Client: The target is a Spy/CpxP family protein refolding chaperone from Paraburkholderia.

Target sequence: MKELHAELKITPAEEDQWAKVADVMRNHAKTVDDLIQRRHDNAQQQNAVENLQSWNEIARANAEGSKAMLDAFSALYTSMPDSQKKLADAAFRPTEAHTK

Starting antibody Fv, numbered sequentially along each chain: VH: QVQLVQSGAEVKKPGASVKVSCKASGYRIRFHYTHWVRQAPGQGLEWMGTILALLDSINYAQKFQGRVSMTRDTSTSTVYMELSSLRYEDTAVYYCARDHSDNEFGFFSPYHHYLAYWGQGTLVTVSS VL: QSVLTQPASVSGSPGQSITISCTGTSSKDGRLYDVSWYQQHPGKAPKLMIYEDSQRASGVSSRFSGSKSGNTASLTISGLQAEDEADYYCFSQGRNKTSVFGGGTKLTVL

Folding the sequences together gives this model.
């Protein structure tokens, strides 16, 4: 997060919105890590339904984390001046074409 | 295309340190897990640890705790592994590898534990 | 001495099928979770063949299949060919985001 903060040149006026973006990423990482560890710890004891439920929880957490990141980053991005938006576009631009 | 290019072979004395670089192209290293794996001559593969640059999230194999340091420089698209207090048994080929992900955000991928893209390897020889 | 046990070697004739096993331990640190398989030819970097127990990596022949039952994972190679002669490693995620390779299996094609 520190390198991305510096690369985007986050201003003092943007720090509250940046903090929300950083919190979303940290919370996602913790949530998924806890779910993966629980799945590993319980793997030998789960029936078929419990196994699918465990996988579904991880899939939902990833989707929810991606949505939360989109919402928080979009709010920050919208408030950025054009020069800063160009930095953000470059930081997130894929280096190869995956979209086609 | 995803490509990982590692620094050249090194010869070190016991007690020294070595720092191996892994330069990535075709993706943004910030959003992916980079793993380090070594292979001593005639031996199997040994997982050393992983780093997610985005969060500076680092996990080392217990065997290497206290001797290994994994770092990154996103401006040069490069990940580093440094092994200190080298011993003769640290003679090995050291590999970097990236997670298995079909998108730009391996961080959100459930497949980040699988080693899909590999560097060519770096031979580190520890001898007196 | 990996906590994941593979046979040291297996062999087969061209056209045959062979299976390489990977067995974890009963402990939480040695239990199999989300297994992947890697092929390594001499002097080359490993290549991902199978992930998520049974999913073939892109470009991998359908002759390669993976399975897991209980605490044993298996890599099966059908229609054995000379180029399949290599070392094969299983890999499993452990606790606390750590991972471990099996000891490796040398496949010889006779």
């Amino acid at each position: 997060m520190k390198e991305l903060h510096a690369e985007l040149k986050i201003t003092p006026a943007e720090e509250d919105q940046w903090a929300k973006v950083a919190d979303v990423m940290r919370n996602h990482a913790k949530t998924v890590d806890d779910l993966i560890q629980r799945r590993h710890d319980n793997a030998q004891q789960q029936n078929a339904v419990e196994n699918l439920q465990s996988w579904n929880e991880i899939a939902r957490a990833n989707a929810e984390g991606s949505k939360a990141m989109l919402d928080a980053f979009s709010a920050l991005y919208t408030s950025m001046p054009d020069s800063q938006k160009k930095l953000a576009d470059a930081a997130f631009r894929p280096t190869e074409a995956h979209t086609k | 295309q995803v490509q990982l290019v590692q620094s050249g072979a090194e010869v070190k004395k016991p007690g020294a340190s070595v720092k191996v670089s892994c330069k990535a192209s075709g993706y943004r290293i910030r959003f992916h897990y980079t793993h380090w794996v070594r292979q001593a001559p005639g031996q199997g593969l040994e997982w050393m640890g992983t780093i997610l640059a985005l969060l500076d999230s680092i996990n080392y194999a217990q065997k290497f705790q206290g001797r290994v340091s994994m770092t990154r420089d996103t401006s040069t698209s490069t990940v580093y592994m440094e092994l200190s207090s080298l011993r003769y048994e640290d003679t090995a080929v050291y590999y970097c590898a990236r997670d298995h992900s079909d998108n730009e955000f391996g961080f959100f991928s459930p497949y980040h534990h699988y080693l899909a893209y590999w560097g060519q390897g770096t031979l580190v020889t520890v001898s007196s | 001495q990996s906590v994941l046990t593979q046979p040291a070697s297996v062999s087969g004739s061209p056209g045959q099928s062979i299976t390489i096993s990977c067995t974890g331990t009963s402990s939480k640190d040695g239990r199999l979770y989300d297994v992947s398989w890697y092929q390594q030819h001499p002097g080359k970097a490993p290549k991902l063949m199978i992930y998520e127990d049974s999913q073939r990596a892109s470009g991998v022949s359908s002759r390669f299949s993976g399975s897991k039952s209980g605490n044993t994972a298996s890599l099966t190679i059908s229609g054995l060919q000379a180029e399949d002669e290599a070392d094969y490693y299983c890999f499993s995620q452990g606790r606390n985001k750590t991972s471990v390779f099996g000891g490796g299996t040398k496949l010889t094609v006779l």

Consultant: All structures and outcomes here are computed, so each verdict reflects a predicted interface score rather than a measured affinity.

Client: What does L:E52→D do, with L: and H: marking the antibody's light and heavy chains and target residues left unprefixed?

Consultant: The score is essentially unchanged, so the starting design remains the baseline. This CDR-L2 glutamate only grazes W55, and the shorter aspartate makes no lasting contact. There seems little to lose here.

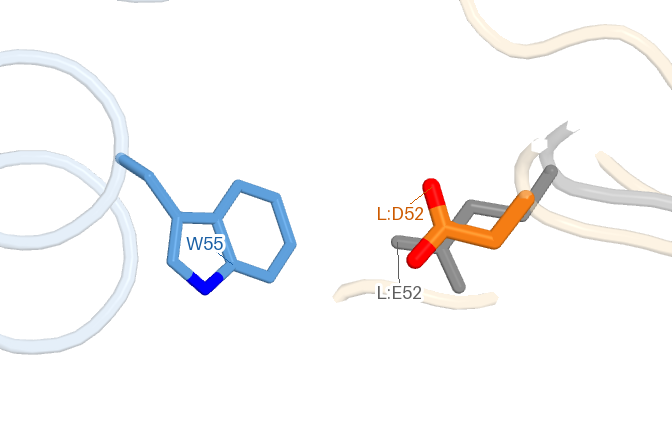
L:E52→D beside W55, with the old side chain gray, the new one orange and target residues blue. Dashes in these pictures mark polar contacts in a single prediction; the text follows the consensus of the predictions, so the two can differ.

Client: What about H:F105→L with L:K28→R?

Consultant: The mutant is about level with the baseline and is not kept. In CDR-H3, leucine gives up most of the phenylalanine's contact with F92. In CDR-L1, arginine stays against D41 and adds a salt bridge. A loss and a gain may cancel, but neither is isolated.

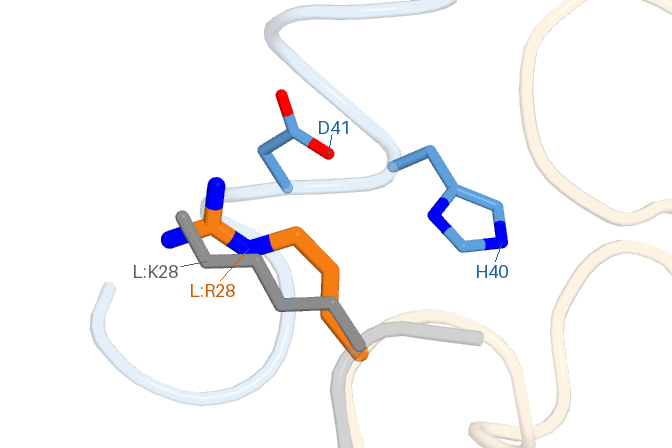
L:K28→R with target residues H40 and D41.

Client: And H:A116→D?

Consultant: It is predicted to improve binding and becomes the baseline. Neither residue at this CDR-H3 position holds a contact with the target, so any effect is probably indirect. Elsewhere, H:F107 gains S66 and H:F108 gains V32, while H:L54 and H:L55 lose their packing against M1.

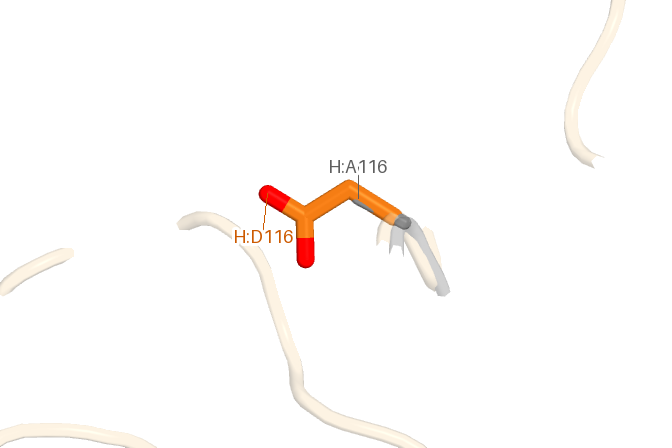
H:A116→D, with the old binder laid onto the new pose and no target residue close enough to draw.

Client: How does H:Y27→L with L:K97→L fare?

Consultant: This pair is inferior by the score and is dropped. At H:27 in CDR-H1, both residues merely brush T95. In CDR-L3, the lysine lies against D33 and forms a salt bridge, whereas leucine only skims I36. Losing that charge pair is the likelier cause, though the mutations come together.

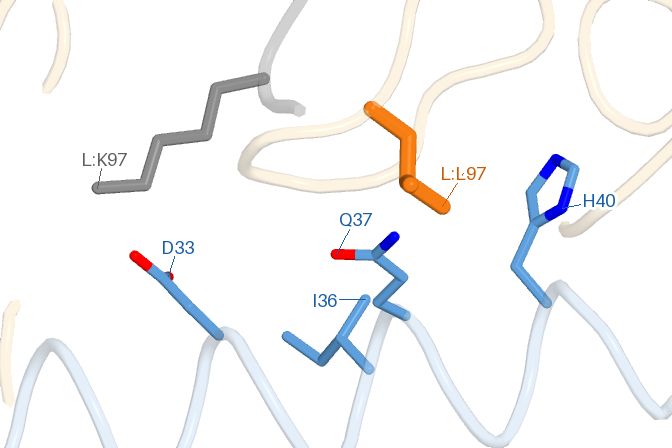
L:K97→L with D33, I36, Q37 and H40.

Client: What happens with H:E104→Q and L:R31→N?

Consultant: Together they are predicted to improve binding, and both enter the baseline. H:Q104 keeps the glutamate's contact with F92 and adds a hydrogen bond to its backbone, which an amide can donate. L:N31 gives up the arginine's contact with Q44 but hydrogen-bonds to the backbones of both H40 and D41, where arginine reaches only D41. Framework residue L:N71 now meets Q44. Either mutation could be responsible.

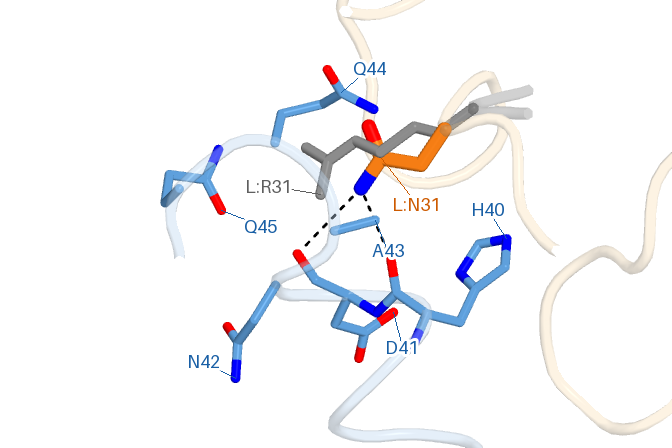
L:R31→N beside the target stretch from H40 to Q45.

Client: What comes of H:F31→S with H:D56→R?

Consultant: The mutant is far inferior by the score and is discarded. In the baseline, H:F31 in CDR-H1 rests against F92, and H:D56 in CDR-H2 hydrogen-bonds to the M1 backbone. The mutant cannot be placed reliably, so its contacts are unknown. Removing the ring or reversing the charge could each be costly.

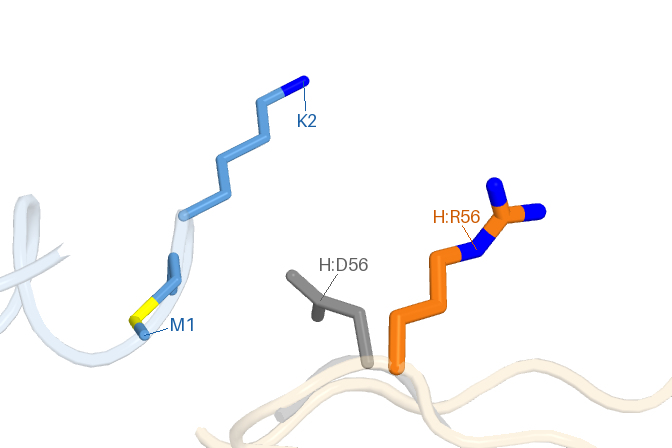
H:D56→R with M1 and K2.

Client: And L:Y33→W?

Consultant: That is predicted to impair binding, so tyrosine stays. Both rings sit against R39 and H40, but only tyrosine hydrogen-bonds to R39. H:Y111 also loses contact with I36. The site appears to prefer a ring bearing a hydroxyl over a larger one.

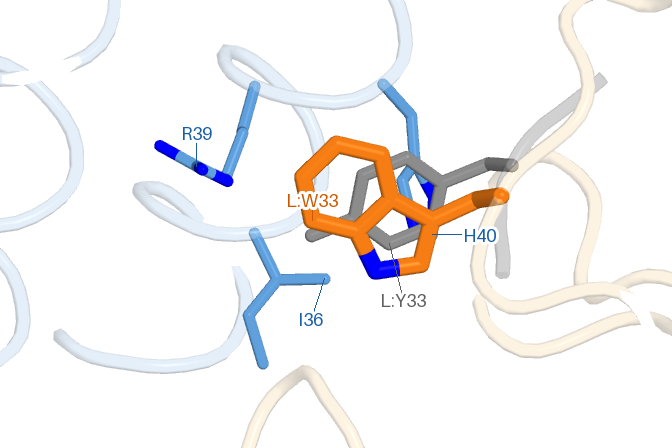
L:Y33→W with I36, R39 and H40.

Client: What does L:N31→R do?

Consultant: Restoring arginine is inferior by the score, and asparagine is retained. The bond to the D41 backbone survives, but the bonds to H40 disappear, as does the one from L:Y33 to R39. Since H:Q104 is unchanged, this isolates a benefit of L:N31, probably because its short amide fits close to the target backbone.

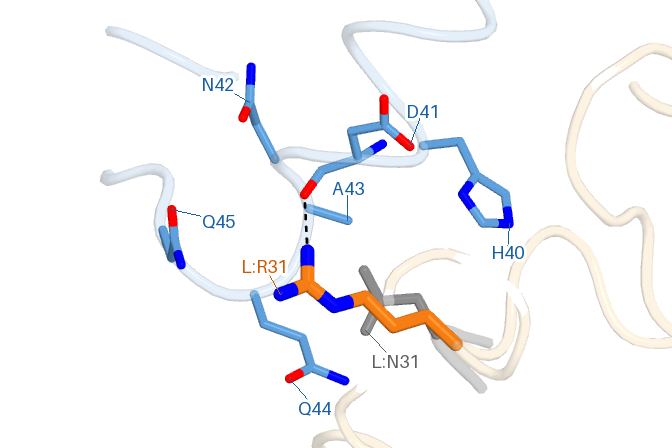
L:N31→R alongside H40, D41 and the following residues through Q45.

Client: How about L:R95→K?

Consultant: It is predicted to impair binding, and the baseline stands. Lysine preserves this CDR-L3 salt bridge with D41 but loses the arginine's packing against H40, and L:K28 comes away from D41. Charge alone seems insufficient; the flat guanidinium group may suit the histidine ring.

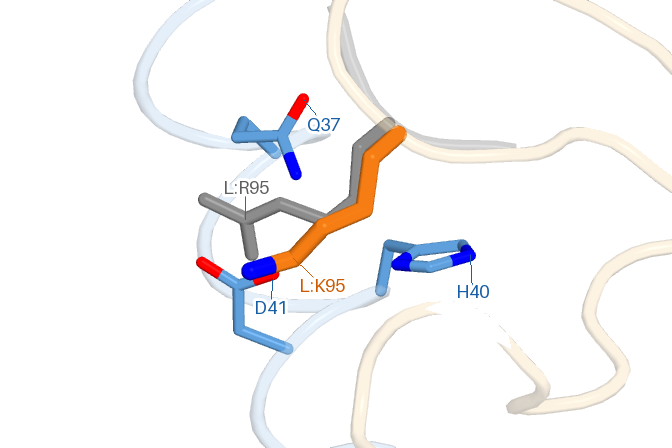
L:R95→K with Q37, H40 and D41.

Client: What about H:D102→S with H:F108→L?

Consultant: This mutant is superior by the score, and both CDR-H3 mutations carry forward. The marginal contact of H:D102 with T95 vanishes. H:F108 lies against A29 and V32, with a backbone hydrogen bond to N62, while leucine only brushes N62. H:R28 gains a bond to the R93 backbone and sheds a close approach to its like charge. That may help, but the contacts at the mutated sites do not explain the gain.

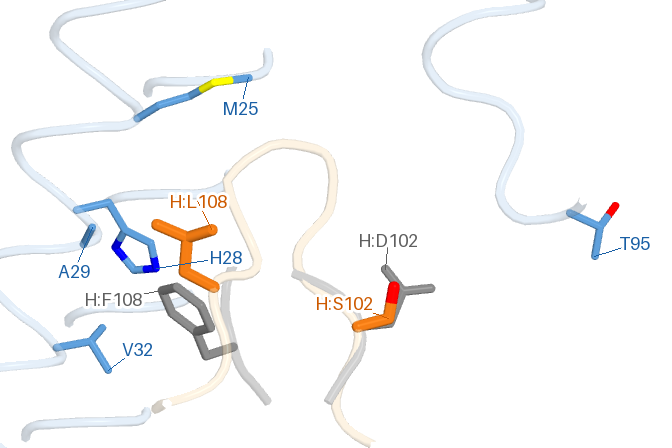
H:F108→L and H:D102→S with M25, H28, A29, V32 and T95.

Client: And H:R30→M?

Consultant: Methionine is predicted to improve binding and joins the baseline. This CDR-H1 position trades a salt bridge with E7 for packing against E3 and L4. H:L55 also gains R26 and L:Y33 gains I36, though H:R28 loses backbone bonds to A90 and R93. A flexible nonpolar chain plausibly suits L4 and the hydrocarbon part of E3.

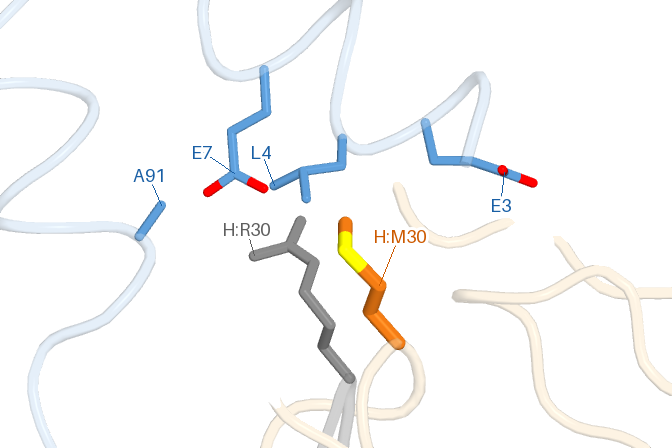
H:R30→M with E3, L4, E7 and A91.

Client: How does H:A53→R with H:F105→L turn out?

Consultant: It is predicted to impair binding severely and is not kept. In CDR-H2, arginine gains a salt bridge with E3 but loses the alanine's backbone-to-backbone bond with M1. H:F105 now nestles among M69, F73 and F92, and leucine holds none of them. The same leucine appears in the earlier neutral pair, when the ring engages only F92. It may matter more in this pose, or H:R53 may do the damage.

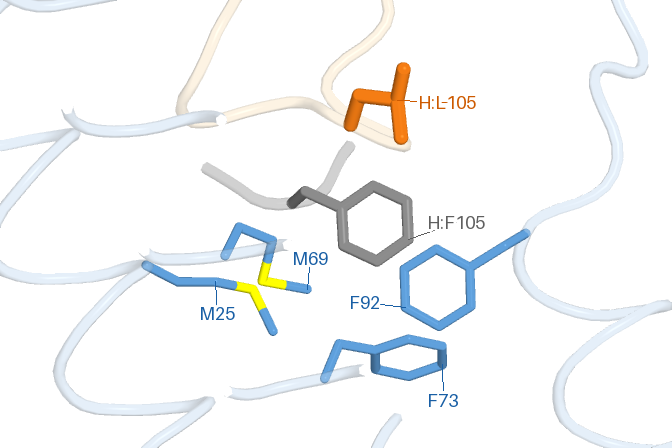
H:F105→L with M25, M69, F73 and F92.

Client: What about H:L54→G with L:L32→N?

Consultant: By the score it is greatly inferior, so both leucines stay. H:L54 pairs its backbone with M1 and leans on M25, while L:L32 in CDR-L1 just grazes A43 and Q44. No dependable arrangement emerges for the mutant. Glycine would remove the M25 contact and could loosen CDR-H2, but its share is uncertain.

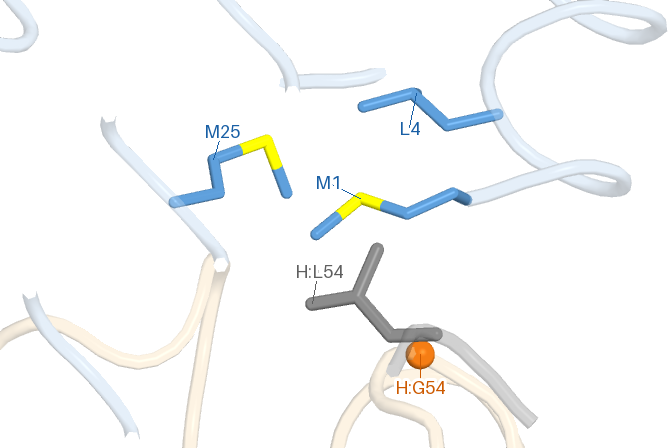
H:L54→G with M1, L4 and M25.

Client: And L:Q93→D with L:R95→N?

Consultant: The pair is predicted to impair binding and is set aside. L:D93 keeps the glutamine's backbone hydrogen bond to H40. L:N95 bonds to Q37 but gives up both the D41 salt bridge and the H40 packing. That loss fits the lysine result, although making CDR-L3 more negative near an acidic residue may also contribute.

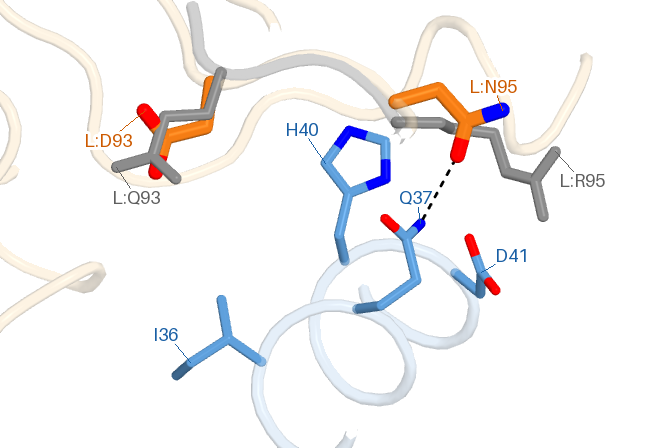
L:R95→N and L:Q93→D with I36, Q37, H40 and D41.

Client: What does L:Q93→I do?

Consultant: It is far inferior by the score, and glutamine stays. The backbone bond to H40 disappears, and L:K28, L:N31 and L:Y33 lose contacts with D41, H40 and I36, respectively. Since aspartate keeps that bond, the branched, nonpolar isoleucine may be distorting the loop and disturbing neighboring CDR-L1.

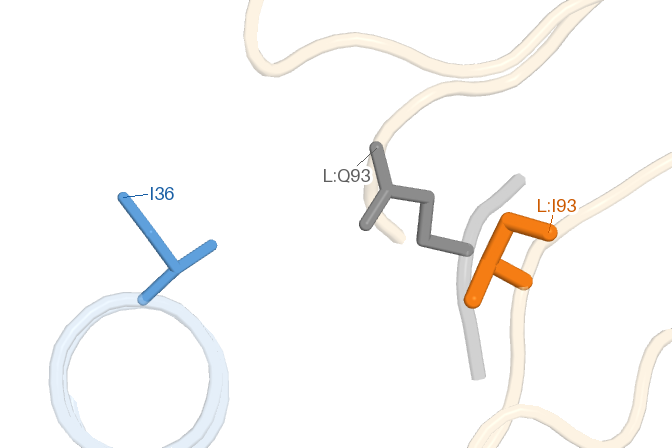
L:Q93→I with I36.

Client: Which design is best overall?

Consultant: The baseline carrying H:R30→M, H:D102→S, H:E104→Q, H:F108→L, H:A116→D and L:R31→N. It is far superior to the start by the score, and its interface is predicted with confidence.

Final sequence: VH: QVQLVQSGAEVKKPGASVKVSCKASGYRIMFHYTHWVRQAPGQGLEWMGTILALLDSINYAQKFQGRVSMTRDTSTSTVYMELSSLRYEDTAVYYCARDHSSNQFGFLSPYHHYLDYWGQGTLVTVSS VL: QSVLTQPASVSGSPGQSITISCTGTSSKDGNLYDVSWYQQHPGKAPKLMIYEDSQRASGVSSRFSGSKSGNTASLTISGLQAEDEADYYCFSQGRNKTSVFGGGTKLTVL

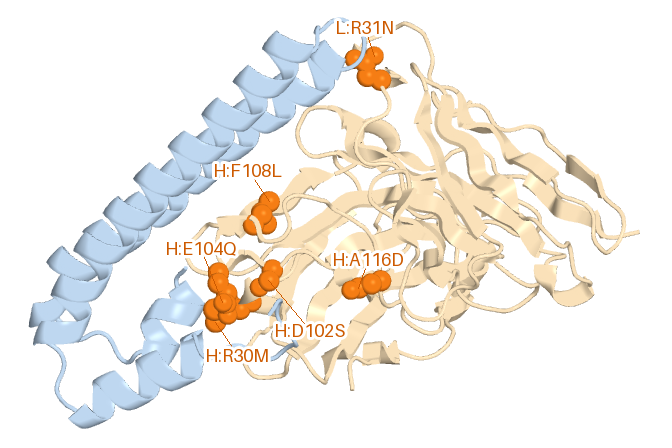
The final complex, with the target pale blue, the binder pale orange and side chains that differ from the start as orange spheres.

Client: What does this target want from a binder?

Consultant: Along the helix from D33 to D41, the predictions favor precise polar contacts. Single mutations support asparagine at L:31 for the H40 and D41 backbones, tyrosine at L:33 for R39, arginine at L:95 for H40 and D41, and glutamine over isoleucine at L:93. Lysine at L:97 for D33 has less direct support.

On the heavy chain, they favor methionine at H:30 against E3 and L4, and aspartate at H:116, apparently acting indirectly. The model also places H:F31 and H:F105 against F92, H:F107 against H28 and M69, and H:L54 against M25, with H:A53 and H:L54 holding the M1 backbone. H:R28, H:R72 and H:R98 pair with E7, E3 and E96. None of these supporting residues is tested alone.

The predictions argue against stripping those hydrophobic side chains, enlarging L:Y33, or treating lysine as equivalent to arginine at L:95. Nor do they reward every salt bridge: at H:30, nonpolar packing does better.